Mutations in a nanobody directed at the NLPA lipoprotein of Xylophilus ampelinus

Target sequence: MGLYSKRHKTLAAVPDGATVTLPSDPVNAARALNILAQVGWVQVKPGTDPLVVSERDVVSNPKRLKLVPLEAAQAPRSLDDADVAAIPRATSPSPTGCA

Starting nanobody: DVQLVESGGGLVQAGGSLRVSCAASGRTSSIKTMGWFRQAPGKEREFVAAILGFGSTTFYADSVKGRFTISRDSAKNTVYLQMNSLKPEDTAVYYCAASPRYGLRSMFGPNFFNYWGQGTQVTVSS

Predicted structure:
Amino acid sequence: MGLYSKRHKTLAAVPDGATVTLPSDPVNAARALNILAQVGWVQVKPGTDPLVVSERDVVSNPKRLKLVPLEAAQAPRSLDDADVAAIPRATSPSPTGCA
Amino acid sequence: DVQLVESGGGLVQAGGSLRVSCAASGRTSSIKTMGWFRQAPGKEREFVAAILGFGSTTFYADSVKGRFTISRDSAKNTVYLQMNSLKPEDTAVYYCAASPRYGLRSMFGPNFFNYWGQGTQVTVSS
């Protein structure tokens, strides 16, 4: 799972109010939310099991990111319409600014 | 199936405020996106606002951004549109719409939405 963007070279360049897409299935959605927490964009409720993190466990979103779950069939088109996409590693090209 | 019922429309002076509501019933567990469209006489139905069932993510048409607020009561399957600083050009029939899909702003044309309400009239006098 990595963060990918066509519009932004670095994580620091991502603006407040940016649109971030993530997978819609529960397993990959949890992985995506954990990555967003690791980069400091959201905070997840302390003590939450990382395997079952959901959007209800997000307690802080200081950049006011617009989180959009997408089905895998929609993910390629999201690259033109979103600032950042959280994508499973097997399907991503070399992501810009990804840690 | 899903049924959508709008309420709260009416006549209001320019600069005023109005809140419209949309109650969803039926197979509502499948709904991922709810939103509002509007149609003025002689014009195409246009997107106003949408809210996702995930994280309460919202989207707005540029013409209403900063003036309108969409919100959701998930326990009641009800969506609200708070309309402030109303202008005569906001006069339209406002339609509630729902979709079994999540989407991005660019996807929110009428064809994205599977279920529609009957509409509620909002009239803004000068």

The site centred on target strand residues K66 to L70, together with T19, T21 and L22, and was bordered by helical E55, S78 and D81. Each chain is numbered sequentially, without an antibody scheme.

In the starting binder's CDR2, L52 and F59 rested on target V68, F54 lay against target L22, E55, L67 and P69, and T57 and T58 hydrogen-bonded to target L67 and K66, respectively. In CDR3, Y102 met target P69, L104 covered target T21, V68, S78 and D81, and S106 hydrogen-bonded to target D81.

All structures were modelled, and every statement about binding rests on a computed assessment of the interface rather than an experiment. Each step was compared with the working design, the best so far, which stayed in place unless noted.

Step 1. L52R, F59L and L104S were predicted to be strongly deleterious. All three original side chains had touched target V68, and the variant could not be placed reliably. Surrounding this nonpolar residue with a charge, a smaller hydrophobe and a hydroxyl may have undone the packing.

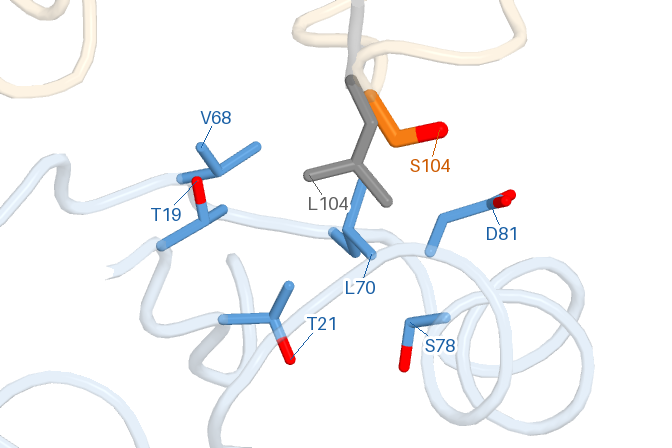
L104S laid onto the earlier pose near target T21, V68 and D81, with the old side chain gray, the new one orange and target residues blue. Here and below, any dashes link polar atoms that lie close in one sampled model; the discussion ignores those that don't recur across predictions.

Step 2. With L52Y, G55R and L104Y, predicted affinity was much lower. No dependable binding mode emerged, even though binder G55 had sat beside target E55, a plausible partner for arginine. The tyrosines may have been too bulky for the leucine positions at target V68.

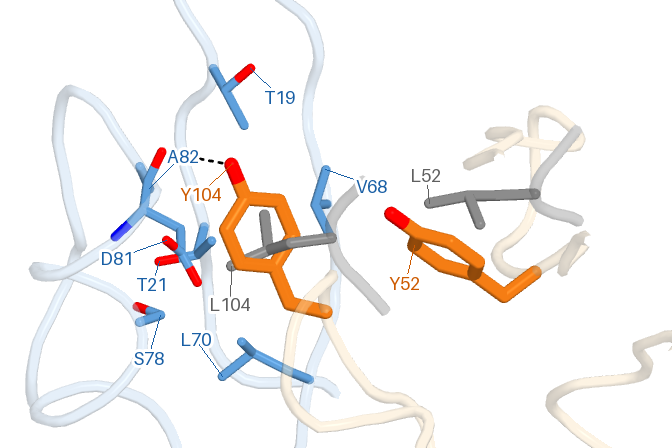
L104Y and L52Y near target T21, V68 and D81.

Step 3. G55F with T57S outperformed the starting binder in silico. Binder G55 had only grazed target E55, whereas F55 reached target V58, N61 and L67. Binder S57 gave up packing against target L67 but kept the hydrogen bond to its backbone and the contact with target K66. The added nonpolar burial was the likelier benefit, although neither mutation was tested alone. This variant became the working design.

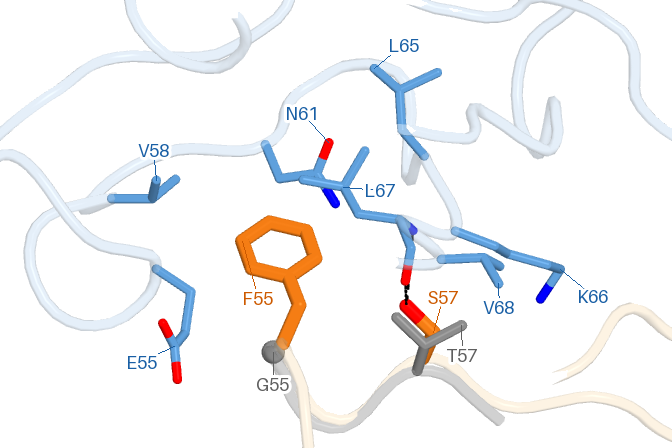
T57S and G55F with target V58, N61, K66 and L67.

Step 4. Computed binding went down with L52F, F54V and F55Y. Binder F52 still met target V68, but V54 left target L22, L67 and P69 for E55 and R56. Binder Y55 hydrogen-bonded to the backbone of target V58 and lost L67. Binder S57 and F59 also let go of target L67 and V68, suggesting that CDR2 had slipped off the strand.

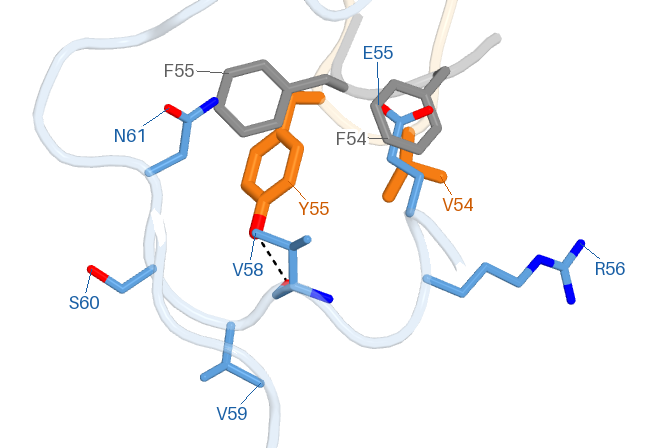
F55Y and F54V near target E55, R56, V58 and N61, with the old binder laid onto the new pose.

Step 5. L52P and L104I were expected to hurt badly. Both leucines had lain against target V68, and their replacements left the pose uncertain. Proline may have distorted CDR2, and isoleucine branches closer to the backbone than leucine, so either could have spoiled the fit.

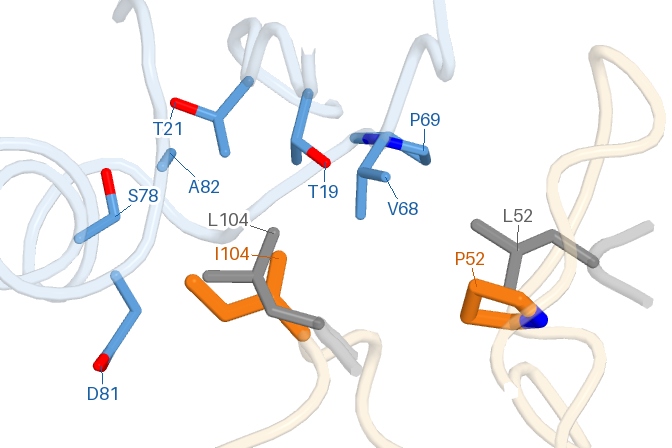
L104I and L52P near target T21, V68 and D81.

Step 6. The combination of F54Y, F55H and L104E underperformed by a wide margin in silico and gave no trustworthy complex. Glutamate at binder 104 would have faced acidic target D81, and histidine offered less nonpolar surface than F55 had presented to target V58 and L67. Both were plausible liabilities.

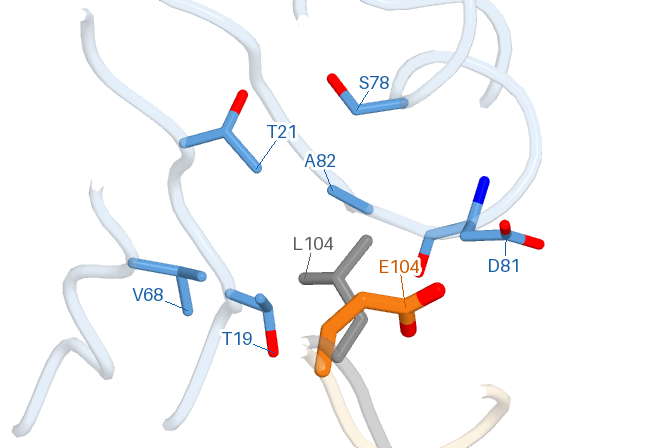
L104E laid onto the earlier pose near target T21, V68 and D81.

Step 7. Predicted affinity was far lower after F55G, S57T and F59Y. Reversing step 3 removed the packing of binder 55 on target V58, N61 and L67, while T57 kept the contacts of S57. Binder Y59 only brushed target V68, where F59 had engaged both K66 and V68, so the added hydroxyl may have compounded the loss.

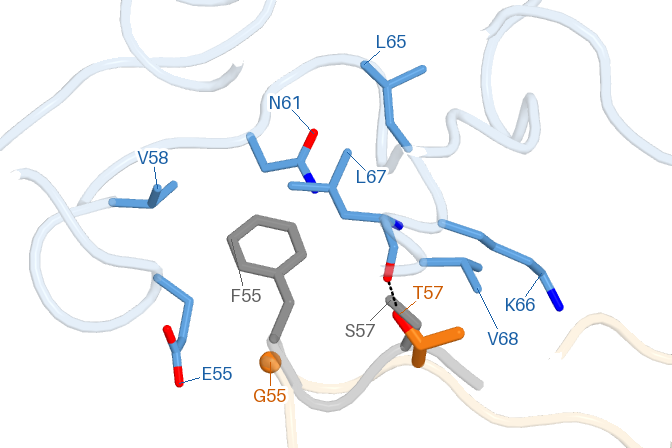
F55G and S57T with target E55, V58, K66 and L67.

Step 8. F54D together with L104I was predicted to be deleterious. Binder D54 lost the ring's contacts with target L22, L67 and P69 and put a negative charge near target E55, a likely repulsion. Binder F55 moved from target V58 and N61 toward L22 and L33. Binder I104 stayed on target D81 but exchanged T21 and V68 for T19 and A82.

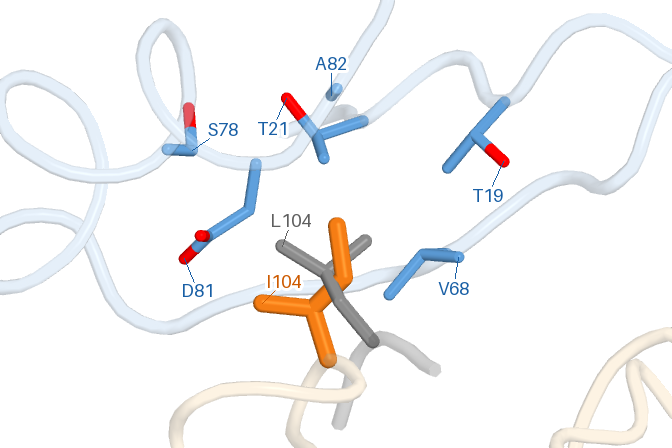
L104I with target T19, T21, V68, D81 and A82.

Step 9. F54Y, S57F and L104F sent computed binding sharply down, and the pose was unresolved. Phenylalanine could not supply the hydroxyl that binder S57 had offered the backbone of target L67, and a ring at binder 104 may have crowded target T21 and V68.

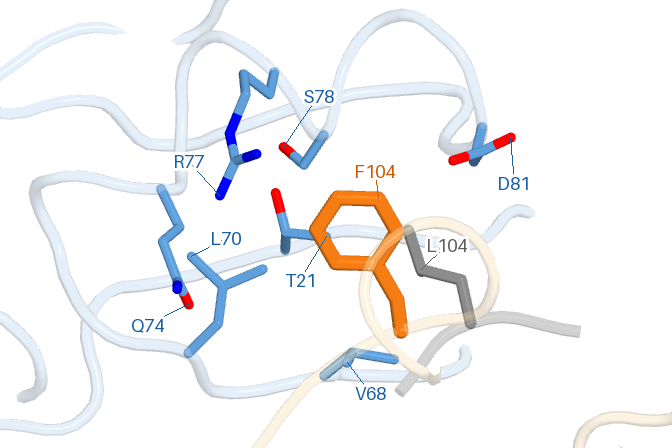
L104F near target T21, V68, L70 and D81.

Step 10. F54Y, T58D and S106T were predicted to be beneficial. Binder Y54 retained the packing on target L22, E55, L67 and P69. Binder D58 kept its backbone hydrogen bond to target K66 and added a salt bridge with that lysine. Binder T106 both packed against and hydrogen-bonded to target D81, which S106 had hardly reached in the working design. These polar anchors on opposite sides of the site could explain the gain, though their shares were not separated. The working design now carried all three mutations.

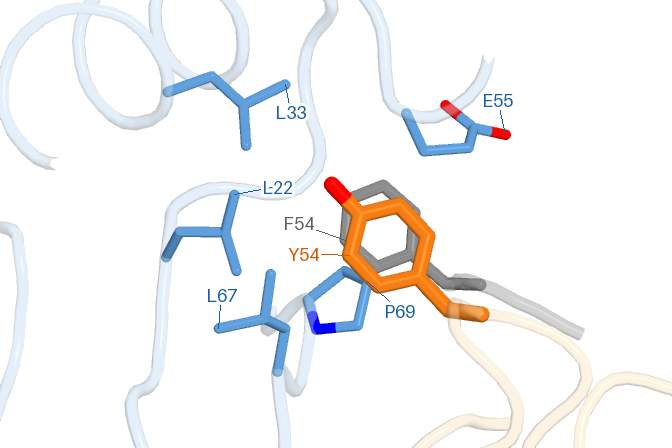
F54Y with target L22, E55, L67 and P69.

Step 11. Y54P with G103N underperformed in silico. Binder P54 kept target E55 and P69 but not L22 or L67, and N103 made only a glancing contact with target Q74. Binder R105 gained a salt bridge to target D81, while T106 lost its hydrogen bond there, L104 left target T21 and F55 left target V58. The new charge pair apparently did not make up for these losses.

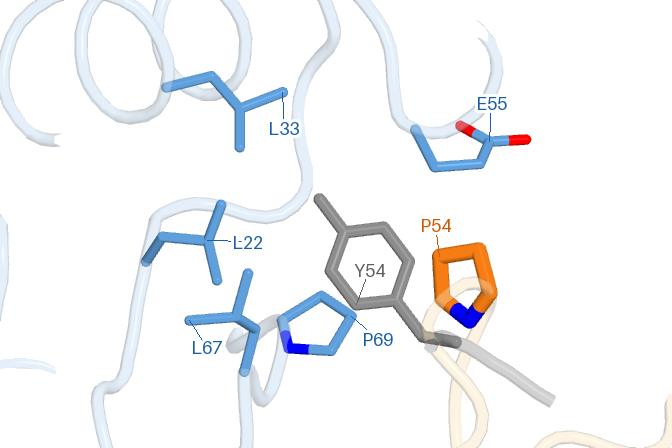
Y54P with target L22, E55, L67 and P69.

Step 12. Y54E and M107L were expected to hurt. Like aspartate earlier, binder E54 brought a like charge close to target E55 and lost L22 and L67. Binder F55 shifted from target V58 to L22 and P69, perhaps partly filling the gap. Binder L107 failed to hold the contact that the longer methionine had made with target R77.

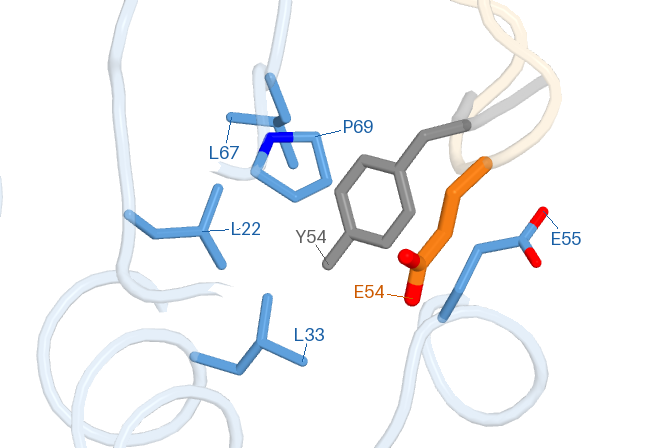
Y54E with target L22, E55, L67 and P69.

Step 13. For F55Y and D58E, predicted affinity was much lower. Binder Y55 traded target V58 for P69. Binder E58 preserved the backbone hydrogen bond to target K66 but not the salt bridge, suggesting that side-chain length mattered as well as charge. These modest contact changes did not fully explain so large a drop.

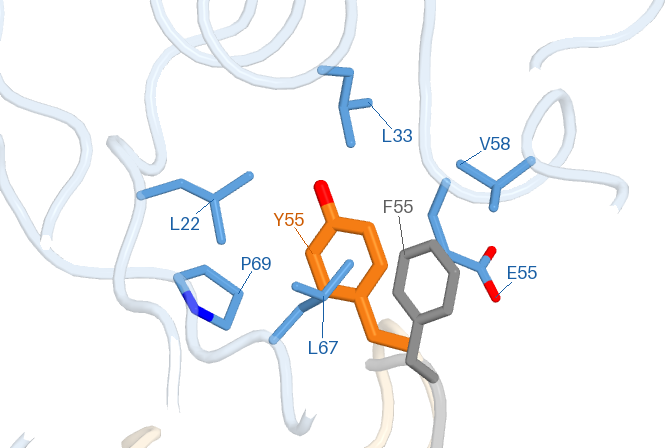
F55Y with target E55, V58, L67 and P69.

Step 14. Computed binding fell with Y102L, L104V and T106K. Binder L102 still touched target P69, but the shorter V104 lost target T21 and L70 while picking up T19. Binder K106 lay against target D81 with neither a hydrogen bond nor a salt bridge, despite the opposite charges. In CDR2, Y54 also lost target L22 and L67, and F55 lost target V58.

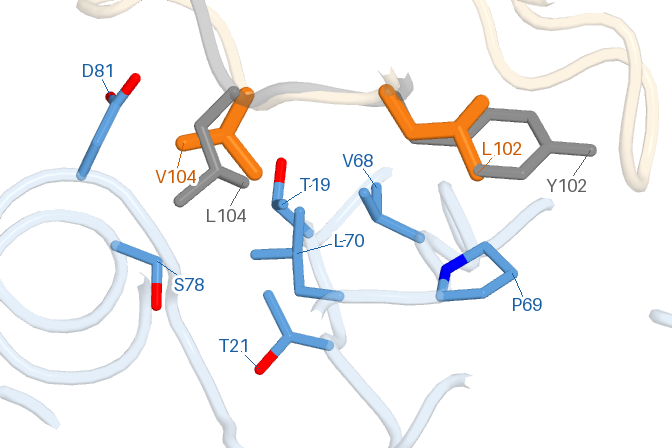
L104V and Y102L with target T19, T21, V68, P69 and L70.

Step 15. L52D, Y54F and T106S were predicted to be highly deleterious. Binder D52 all but lost target V68, and S57 no longer hydrogen-bonded to target L67. Binder F54 kept the ring's packing and gained a backbone hydrogen bond to target L67, while S106 hydrogen-bonded to target R77 and D81. Since those two reversions remained well engaged, the charge beside nonpolar target V68 was the likeliest cause.

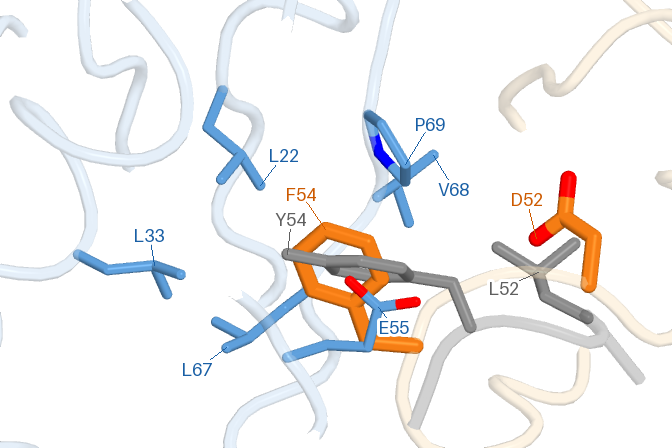
Y54F and L52D with target L22, E55, L67, V68 and P69.

Step 16. F55L, S57T and T106L were expected to hurt severely, and no convincing pose was found. Leucine at binder 106 could not repeat the hydroxyl's bond to target D81, and at binder 55 it may have covered target V58 and L67 less well. Threonine at binder 57 had bonded to target L67 in earlier designs, making it a weaker suspect.

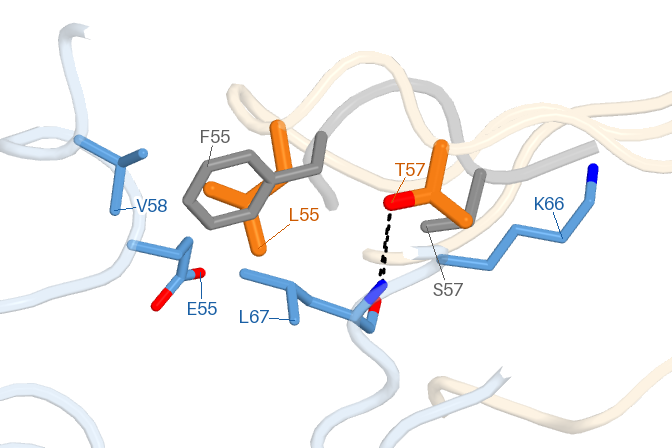
F55L and S57T near target E55, V58, K66 and L67.

The best design overall came from step 10 and differed from the start by F54Y, G55F, T57S, T58D and S106T. Its predicted affinity was much higher than that of the starting binder, and its modelled interface was of moderate confidence.

Final nanobody: DVQLVESGGGLVQAGGSLRVSCAASGRTSSIKTMGWFRQAPGKEREFVAAILGYFSSDFYADSVKGRFTISRDSAKNTVYLQMNSLKPEDTAVYYCAASPRYGLRTMFGPNFFNYWGQGTQVTVSS

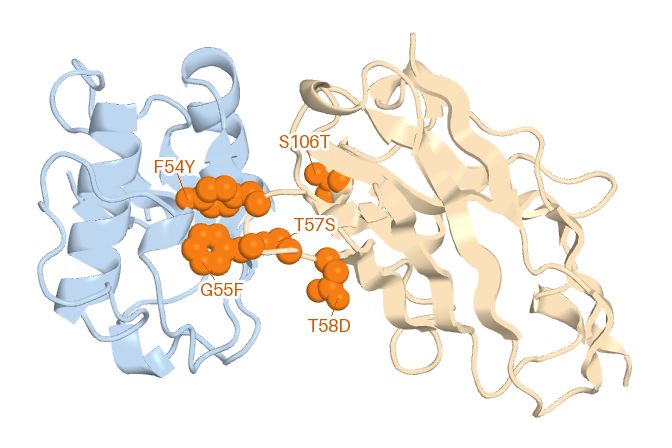
The final complex, with the target pale blue, the binder pale orange and side chains that differ from the start as orange spheres.

For this target, the predictions favored a nonpolar core flanked by short polar side chains, with the caveat that mutations were always tested in groups. The core comprised binder L52, F59 and L104 around target V68, tyrosine or phenylalanine at binder 54 against target L22, L67 and P69, and phenylalanine at binder 55 reaching target V58. Binder Y102 and M107 added contacts with target P69 and R77. At the flanks, the models favored a small hydroxyl at binder 57 for the backbone of target L67, aspartate at 58 for target K66, and threonine at 106 for target D81. They argued against replacing either core leucine, even with another hydrophobe, against small or acidic residues at binder 54 beside target E55, and against tyrosine at 55 or glutamate at 58.